# Antibody design against the RelE toxin

The site on RelE, an addiction module toxin from Bacillota, poses a problem of mixed charge. It is built largely from loops in which arginines and aspartates lie close together, beside histidines and a tyrosine. An antibody must pair with one charge without repelling its neighbour. All structures and binding effects described here are computed, and none has been measured.

Target sequence: MELTYKNEKLRNLCENPKYNKELVTKYGIEVSKKLPRRIKELKSFNSLNDVPTNPPFRRHKLTGDRDNQFAISITNQYRLIFRQKENNIIIEDLKEIKIIEIMEVSKHYE

Starting antibody Fv: VH: QVQLKESGPDLVQPSQTLSLTCTVSGFSLTSRGVHWVRQPPGKGLEWVGTLLKSGRTKYNSALKSRLSISRDTSKNQVFLKLSSLETEDTAMYYCTRGNDKSKDHVSFGYWGQGTSVTVSS VL: DIQMTQTTSSLSASLGDRVTFSCRASQDIINALNWYQQKPDGTVKLLIFYASKLESGVPSRFSGSGSGTDYSLTIANLEQEDFATYFCQQSLSLPLTFGSGTKLEIK

Co-folded model of the target and the binder:
Amino acid sequence: MELTYKNEKLRNLCENPKYNKELVTKYGIEVSKKLPRRIKELKSFNSLNDVPTNPPFRRHKLTGDRDNQFAISITNQYRLIFRQKENNIIIEDLKEIKIIEIMEVSKHYE
Amino acid sequence: QVQLKESGPDLVQPSQTLSLTCTVSGFSLTSRGVHWVRQPPGKGLEWVGTLLKSGRTKYNSALKSRLSISRDTSKNQVFLKLSSLETEDTAMYYCTRGNDKSKDHVSFGYWGQGTSVTVSS
Amino acid sequence: DIQMTQTTSSLSASLGDRVTFSCRASQDIINALNWYQQKPDGTVKLLIFYASKLESGVPSRFSGSGSGTDYSLTIANLEQEDFATYFCQQSLSLPLTFGSGTKLEIK
């Protein structure tokens, strides 16, 4: 899949090894190892449908105020939140979602 | 102080349309979503649908063809309409709001007192 | 759809007892699990959210535990006001679904 980012800082945290120390400071050592790995794995899938709902990804659609957003697990505490790349049309078939926008790294109940 | 209160008819006939109102206070309908949950007599709770803060709706697929949820933000009111009523639509109907902490996954922290609806010929 | 199973329909216990309610999801729900108390008059109250987080204003004798598919609610030092029906509910995916409930009867 093609990945885009809400902002450049988030892109750097996810993709640029130069920012690994900032990842450790902000989210801890486990996230600093797993987040770049999750990003590489997301890029390797053909569509959102291929991202597993089972561990370690636990891909699911959010049911609260984050309408049409998805999460995957990074650690037991932290998740990666993303959506389909905005084009004013909600795509319901996950096999057709091939471009996603990374929105944030956060704890499950923040 | 967050409050929700359901109102509407207590007795309706099959094939008619149920119309319920949830009146809210202590928050804006543009800041938090409102949900409808029902409970048939002697049975468990069933999620009916959700009006999101954006104004978009999510419906239980079992009811979707008969269900409409809408709002009037200036009156702090959320409306439930359930058409083509059947006797199994007999239930206590509640409107709810998510608690203050859970934004990603709904945890119904605020409940109305409920309103009883009987569908009978 | 995610099915929530509460196999015990009723429990009997004495004041001061510790009681545990069980809830099983048909799939991993990633701790997206709530517990509610429904009083006989129909009033409903959130007790526990995100499997183990205590809702504001709920007494500390209530606690939640579990992960994956298996979750529990525990009431320590049972009080008269705890006579009610207890429901679990998953919030991972739509439709939001509830267990059938477990009624707590005080001896």
């Amino acid at each position: 899949m093609e990945l885009t980012y809400k902002n450049e800082k988030l892109r750097n945290l996810c993709e640029n090894p130069k920012y690994n120390k900032e990842l450790v400071t902000k989210y801890g050592i486990e996230v600093s190892k797993k987040l770049p790995r999750r990003i590489k794995e997301l890029k390797s899938f053909n569509s959102l449908n291929d991202v597993p709902t089972n561990p370690p990804f636990r891909r699911h659609k959010l049911t609260g105020d984050r309408d049409n957003q998805f999460a995957i697990s990074i650690t037991n505490q932290y998740r990666l939140i993303f959506r389909q790349k905005e084009n004013n049309i909600i795509i319901e078939d996950l096999k057709e979602i091939k471009i996603i926008e990374i929105m944030e790294v956060s704890k499950h109940y923040e | 102080q967050v409050q929700l209160k359901e109102s509407g008819p207590d007795l309706v006939q099959p094939s008619q349309t149920l119309s319920l109102t949830c009146t809210v206070s202590g928050f804006s309908l543009t800041s938090r979503g409102v949900h409808w949950v029902r409970q048939p007599p002697g049975k468990g709770l069933e999620w009916v649908g959700t009006l999101l803060k954006s104004g978009r709706t999510k419906y239980n697929s079992a009811l979707k063809s008969r269900l409409s949820i809408s709002r009037d933000t200036s009156k702090n009111q959320v409306f439930l309409k359930l058409s083509s009523l059947e006797t199994e639509d007999t239930a206590m109907y509640y409107c709810t709001r998510g608690n203050d902490k859970s934004k990603d996954h709904v945890s119904f922290g605020y409940w109305g007192q409920g309103t009883s609806v009987t569908v009978s010929s | 759809d995610i099915q929530m199973t509460q196999t015990t329909s009723s429990l009997s216990a004495s004041l001061g007892d510790r009681v545990t309610f069980s809830c099983r999801a048909s799939q991993d729900i990633i701790n997206a699990l709530n517990w509610y108390q429904q009083k006989p008059d129909g009033t409903v109250k959130l007790l526990i959210f995100y499997a183990s987080k205590l809702e504001s204003g709920v007494p500390s004798r209530f606690s939640g535990s579990g992960s994956g598919t298996d979750y529990s609610l525990t009431i320590a030092n049972l009080e008269q006001e705890d006579f009610a029906t207890y429901f679990c509910q998953q919030s991972l995916s739509l439709p939001l679904t509830f267990g059938s409930g477990t009624k707590l009867e005080i001896k």

Numbering is sequential along each chain. Antibody residues are marked heavy or light, and each trial is compared with the working design, the best so far.

Trial 1. Light Asp28 to Gly, Ile30 to Pro and Ser91 to Asp are tried together. Asp28 forms a salt bridge with target Arg58, Ile30 rests against target Arg58 and His60, and Ser91 makes a backbone hydrogen bond to target Thr63. The modelled interface deteriorates sharply, with no reliable binding position. Losing both charge pairing and packing at Arg58 could explain this, but the mutations cannot be separated.

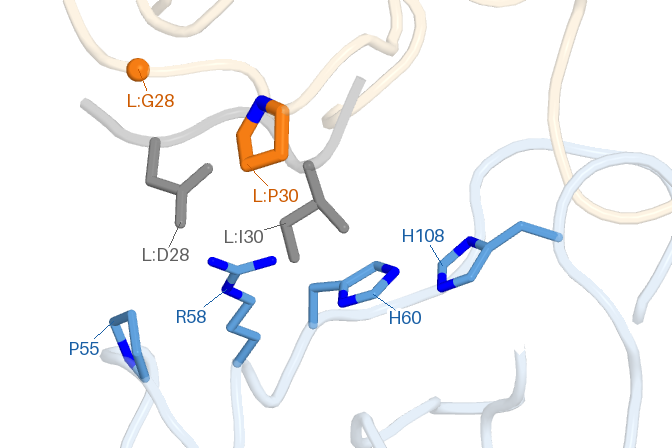
Light Ile30 to Pro and Asp28 to Gly near target Arg58 and His60, with old side chains gray, new ones orange and target residues blue. Throughout, dashed lines are the polar contacts of just the one model drawn; a bond that most other predictions lack is treated as absent in the text.

Trial 2. The mutations are heavy Val106 to Ala, light Leu92 to Tyr and light Leu94 to Asn. Val106 grazes target Thr63 and Gly64, Leu92 lies against target His60, and Leu94 against Thr63. The modelled interface improves, and all three enter the working design. Ala106 packs against Thr63 with a backbone hydrogen bond, Tyr92 adds a hydrogen bond to His60, and Asn94 only skims Thr63. The smaller alanine may let its loop approach more closely, though the credit is shared.

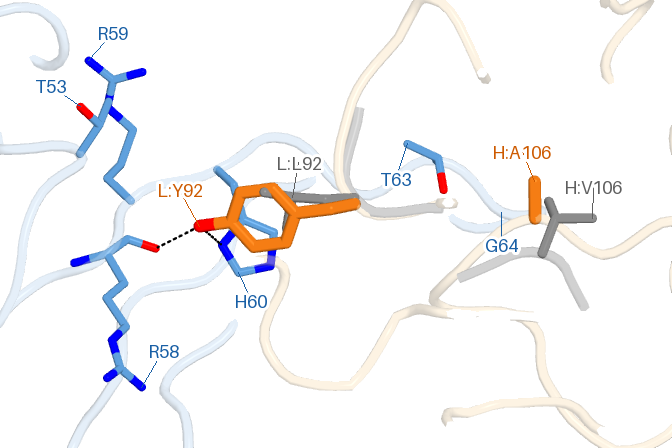
Light Leu92 to Tyr and heavy Val106 to Ala, with target His60, Thr63 and Gly64.

Trial 3. Light Asp28 to Pro, Phe49 to Leu and Ser93 to His alter, respectively, the bridge to target Arg58, a framework contact with target Tyr109 and a faint touch on target Thr63. A large deterioration of the modelled interface follows, leaving no dependable placement. Removing Asp28 is a suspect shared with trial 1, but so far it is only that, since the Phe49 ring goes too.

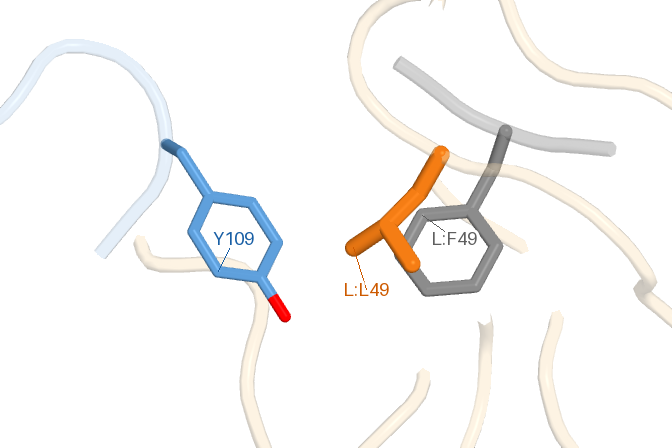
Light Phe49 to Leu beside target Tyr109.

Trial 4. Heavy Lys103 to Tyr accompanies light Tyr92 to Leu and Asn94 to Leu. Lys103 bonds backbone to backbone with target Asp65 and Arg66, while the light mutations undo those of trial 2 at target His60 and Thr63. The modelled interface deteriorates. Tyr103 reaches widely, including to target Leu62, Ile81, Glu104 and His108, but the His60 hydrogen bond disappears and heavy Ser54 and Arg56 lose contacts with target Asp67. The bulky ring may gain its contacts by shifting the antibody, although the reversions could also be responsible.

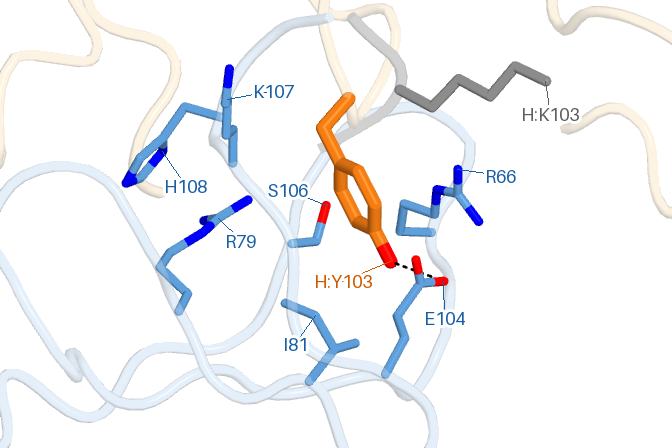
Heavy Lys103 to Tyr near target Arg66, Ile81, Glu104 and His108, with the old binder overlaid on the new pose.

Trial 5. Heavy Gly33 to Ser, heavy Lys103 to Pro and light Ala32 to Leu come next. Gly33 makes a backbone hydrogen bond to target Asp65, Lys103 pairs with the target backbone there, and Ala32 has no lasting contact. Here the modelled interface improves, and the set is carried forward. Ser33 adds a side-chain hydrogen bond to Asp65, Pro103 keeps the backbone bond to it, and Leu32 brushes target His60. A hydroxyl suits a carboxylate and proline may stiffen the loop, but neither effect is isolated.

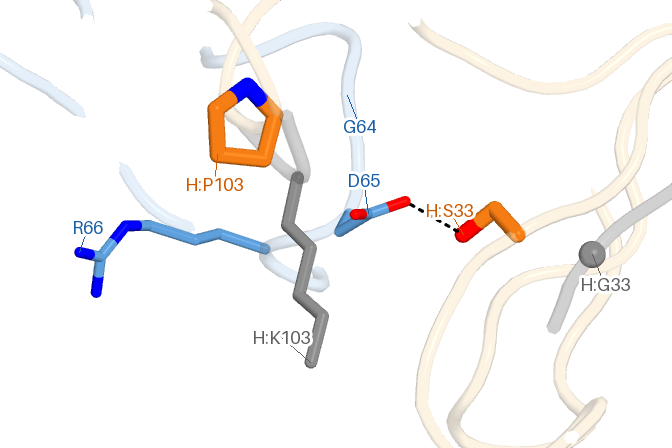
Heavy Lys103 to Pro and Gly33 to Ser, with target Gly64, Asp65 and Arg66.

Trial 6. Heavy Ser33 to Pro, Asp104 to Asn and Ala106 to Gln are combined. Ser33 bonds to target Asp65, Asp104 bridges target Arg66 and Arg79, and Ala106 makes a backbone bond to target Thr63. The modelled interface deteriorates severely, and no trustworthy complex emerges. Each mutation is a plausible cause: proline cannot donate hydrogen bonds, asparagine lacks the charge, and glutamine needs more room.

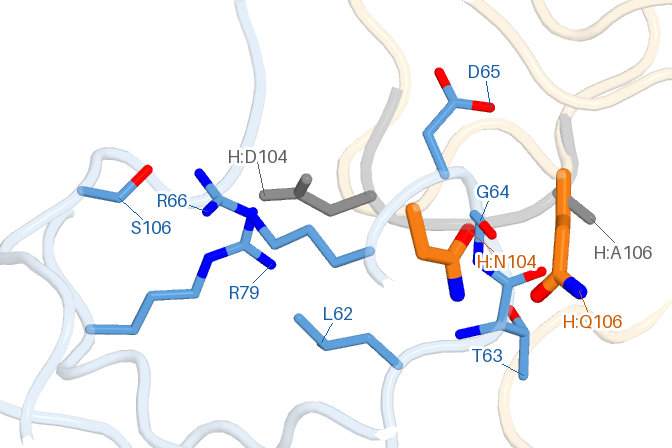
Heavy Asp104 to Asn and Ala106 to Gln near target Thr63, Arg66 and Arg79, overlaid on the earlier design's pose.

Trial 7. Heavy Ser102 to Asp changes a residue with no consistent target contact. The modelled interface improves, so Asp102 joins the working design. It forms a salt bridge with target Arg79 and lies against target Tyr109, which heavy Lys101 now also packs against. This mutation stands alone, and the likely reason is that Arg79 can accommodate another carboxylate alongside heavy Asp104.

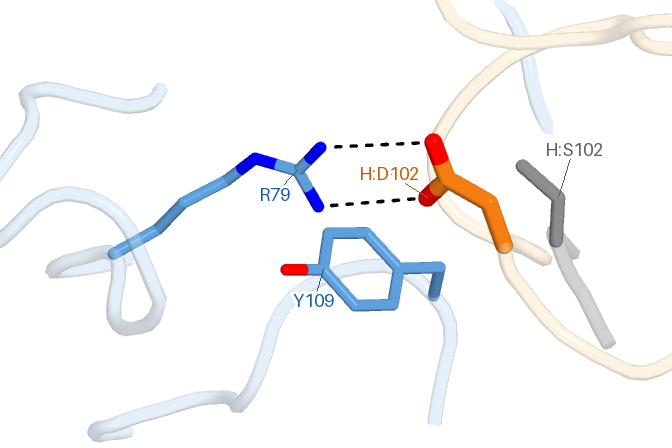
Heavy Ser102 to Asp with target Arg79 and Tyr109.

Trial 8. Light Ser93 to Ala removes the hydroxyl from a residue that grazes target Thr63. The modelled interface is essentially unchanged, and serine stays. Alanine makes the same faint contact, suggesting that the hydroxyl contributes little.

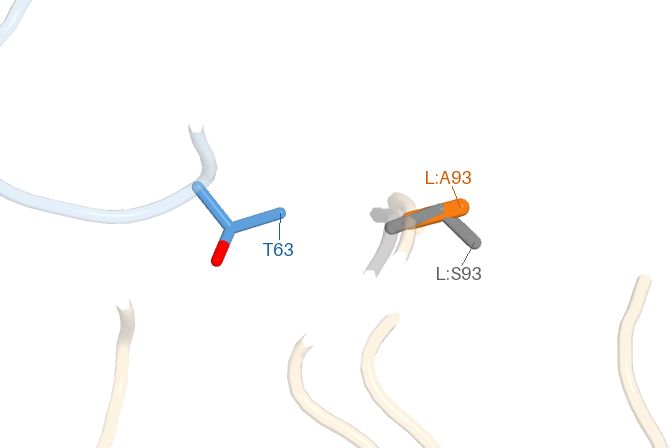
Light Ser93 to Ala beside target Thr63.

Trial 9. Heavy Asp100 to Pro, heavy Lys101 to Leu and light Ser93 to Pro are made together. Asp100 skims target Glu110, and Ser93 target Thr63. Lys101 packs against target Tyr109 and bonds to the backbone of Tyr109 and Glu110. The modelled interface deteriorates greatly. Leu101 loses those bonds, Pro100 loses contact, and heavy Arg32 no longer bridges target Asp65. The heavy CDR3 loop probably changes shape, through either of its mutations.

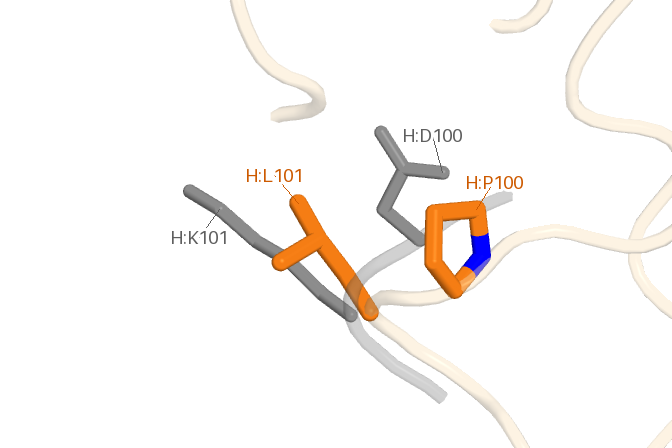
Heavy Lys101 to Leu and Asp100 to Pro, with the old binder overlaid on the new pose and no target residue near enough to draw.

Trial 10. The mutations are heavy Ser31 to Asn, Arg56 to Lys and Lys58 to Thr. Ser31 brushes target Asp65. Arg56 and Lys58 both bridge target Asp67, and Lys58 also bonds to target Asn68 while sitting near target Lys61. The modelled interface holds about level, and nothing is adopted. Lys56 keeps the bridge, whereas Thr58 makes no steady contact. Relief from Lys61's like charge may offset the lost bonds.

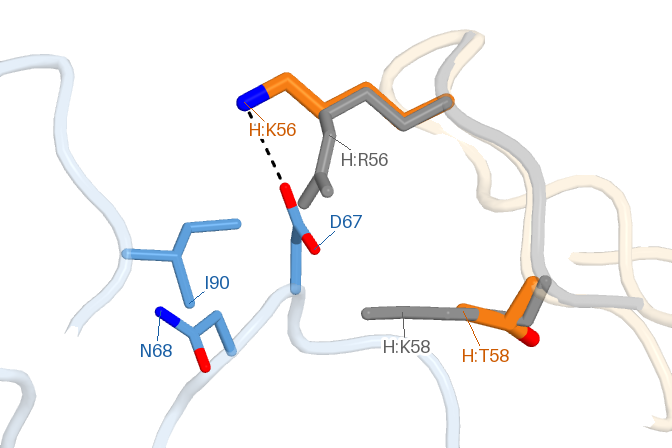
Heavy Arg56 to Lys and Lys58 to Thr, with target Asp67, Asn68 and Ile90.

Trial 11. Light Asn31 to Gln lengthens a side chain with no stable target contact. This makes no real difference to the modelled interface, and asparagine remains. Gln31 just reaches target Arg58, and light Ile30 gains a backbone bond to it, apparently too little to matter.

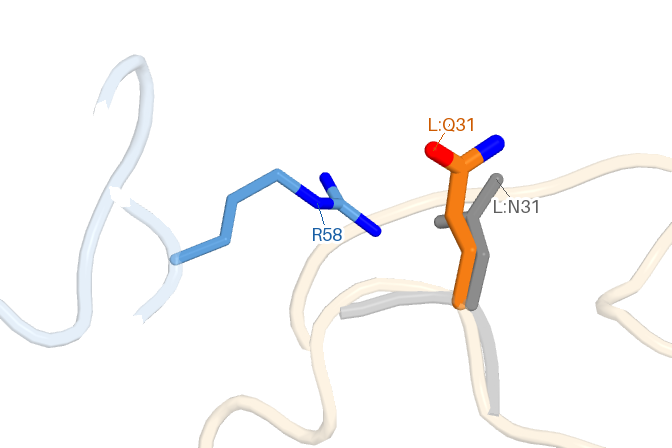
Light Asn31 to Gln near target Arg58.

Trial 12. Light Ser91 to His puts a ring on a residue that makes a backbone hydrogen bond to target Thr63. The modelled interface deteriorates. That bond survives, but heavy Arg32 and Lys53 lose their hold on target Asp65, despite fresh packing elsewhere. The added bulk may nudge the heavy chain out of register.

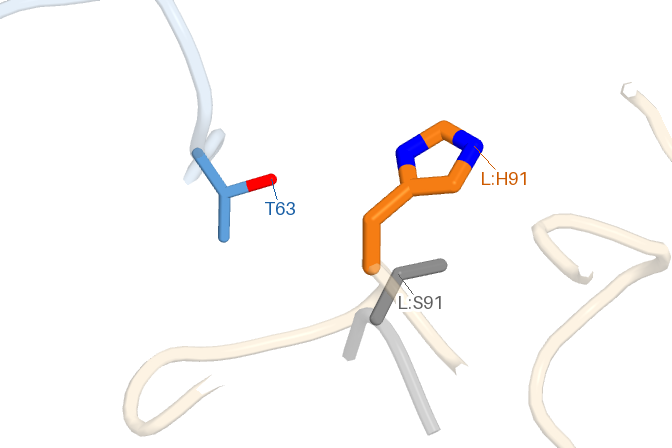
Light Ser91 to His beside target Thr63.

Trial 13. Light Phe49 to Trp enlarges the ring resting on target Tyr109. The result is a deterioration of the modelled interface. Tryptophan still packs against Tyr109, so the contacts offer no explanation.

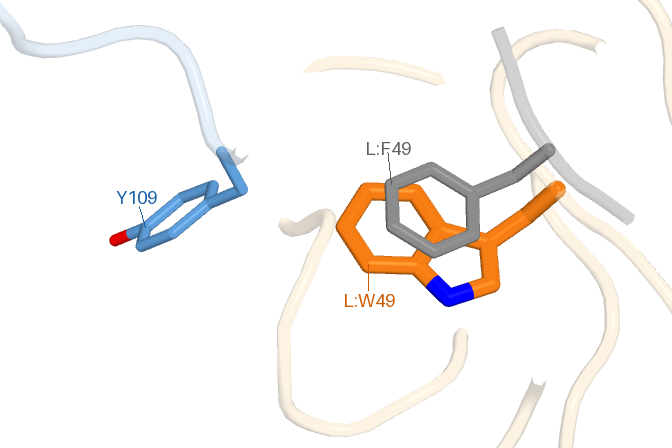
Light Phe49 to Trp beside target Tyr109.

Trial 14. Heavy Lys101 to Ile replaces the residue that packs against target Tyr109 and pairs with the backbone there and at Glu110. The modelled interface deteriorates drastically, with no credible bound arrangement. Together with leucine in trial 9, this suggests that a branched hydrophobic side chain cannot replace lysine's flexible reach or its charge near the target's acidic C-terminus.

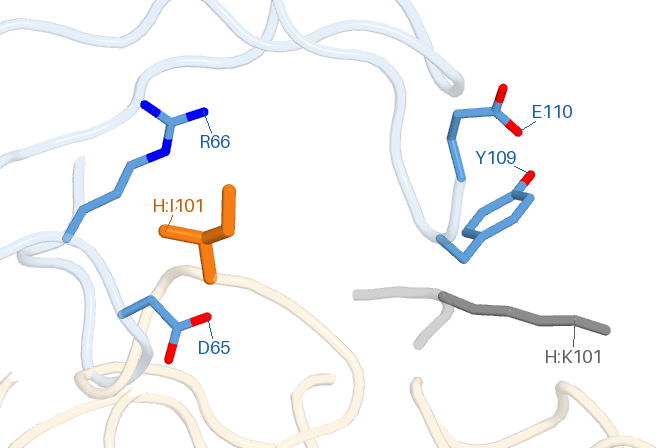
Heavy Lys101 to Ile near target Tyr109 and Glu110, overlaid on the earlier design's pose.

Trial 15. Heavy Ser33 to Lys joins light Leu32 to Ile and Ser91 to Arg. The old residues contact target Asp65, His60 and Thr63, respectively. Deterioration of the modelled interface is large, and the antibody finds no reliable position. Long side chains replacing serines probably crowd the target loop, consistent with trial 12, though no single mutation can be blamed.

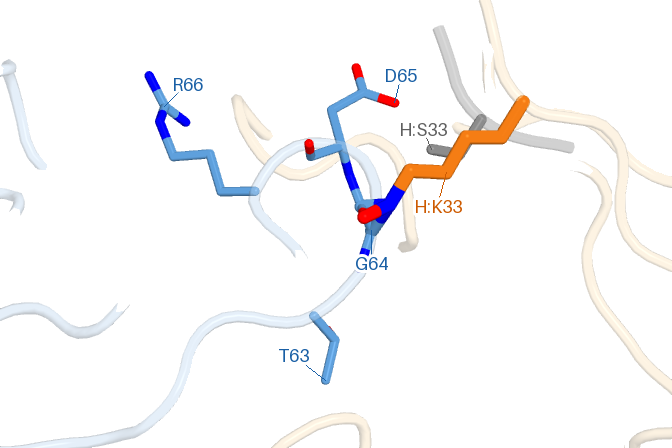
Heavy Ser33 to Lys with target Thr63, Gly64, Asp65 and Arg66.

Trial 16. Light Tyr50 to Arg exchanges a ring lying against target Tyr109 for a positive charge. The modelled interface deteriorates. Arg50 still meets Tyr109 and bonds to target His108, but it approaches target Arg79, and light Phe49 loses its Tyr109 contact. Repulsion and weaker aromatic packing probably outweigh the new bond.

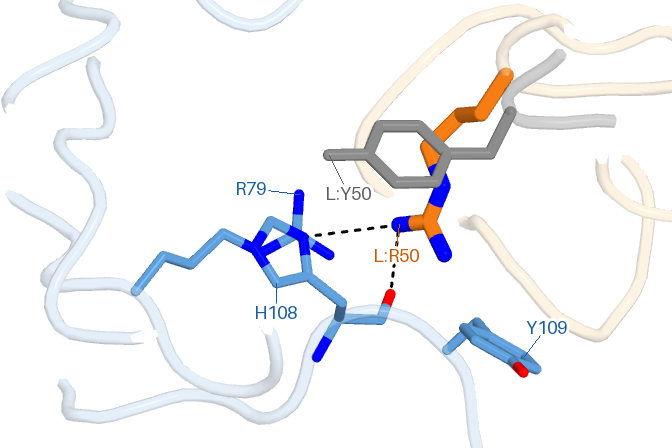
Light Tyr50 to Arg with target Arg79, His108 and Tyr109.

Trial 17. Heavy His105 to Arg changes a residue that hydrogen bonds to target His60 and packs against target Leu62. With it, the modelled interface deteriorates. Arg105 bonds to His60 and target His108, but gives up Leu62 and comes close to target Arg79, while heavy Lys101 loses its packing on target Tyr109. Like-charge repulsion is again a likely cost.

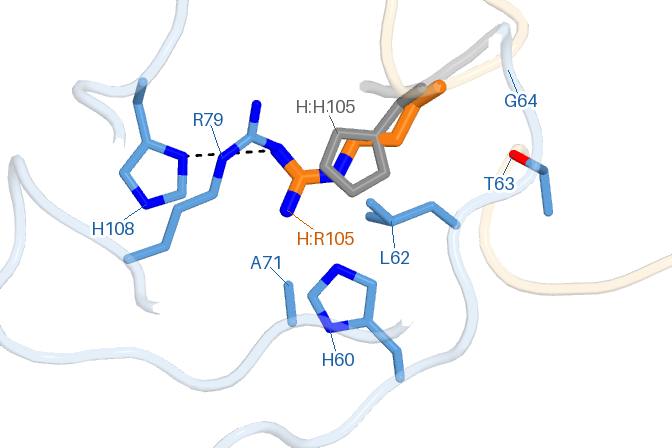
Heavy His105 to Arg with target His60, Leu62, Arg79 and His108.

The best design is the one from trial 7, combining heavy Ser33, Asp102, Pro103 and Ala106 with light Leu32, Tyr92 and Asn94. Its modelled interface is greatly improved over the start, although the prediction carries only moderate confidence.

Final antibody Fv: VH: QVQLKESGPDLVQPSQTLSLTCTVSGFSLTSRSVHWVRQPPGKGLEWVGTLLKSGRTKYNSALKSRLSISRDTSKNQVFLKLSSLETEDTAMYYCTRGNDKDPDHASFGYWGQGTSVTVSS VL: DIQMTQTTSSLSASLGDRVTFSCRASQDIINLLNWYQQKPDGTVKLLIFYASKLESGVPSRFSGSGSGTDYSLTIANLEQEDFATYFCQQSYSNPLTFGSGTKLEIK

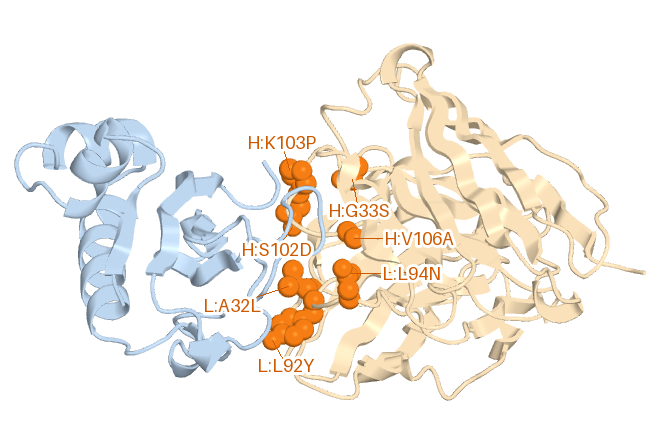
The final complex, with the target pale blue, the binder pale orange and side chains that differ from the start as orange spheres.

The predictions favor acidic side chains facing target Arg79 and Arg66, supplied by heavy Asp102 and Asp104, with direct evidence for Asp102. Target Asp65 is served by a small hydrogen-bond donor at heavy 33 and a positive charge at heavy 32, and target Asp67 by arginine or lysine at heavy 56. Small residues at light 91 and heavy 106 appear to suit the close approach to target Thr63. Target His60 meets heavy His105 and light Tyr92, while target Tyr109 is best matched by light Phe49 and Tyr50 with heavy Lys101.

The predictions disfavor positive charge near target Arg79, bulk at light 91, tryptophan at light 49 and branched hydrophobic residues at heavy 101. Removing light Asp28 looks risky, though it is never tested alone. Conservative changes at light 31 and 93 appear tolerated but bring no predicted gain.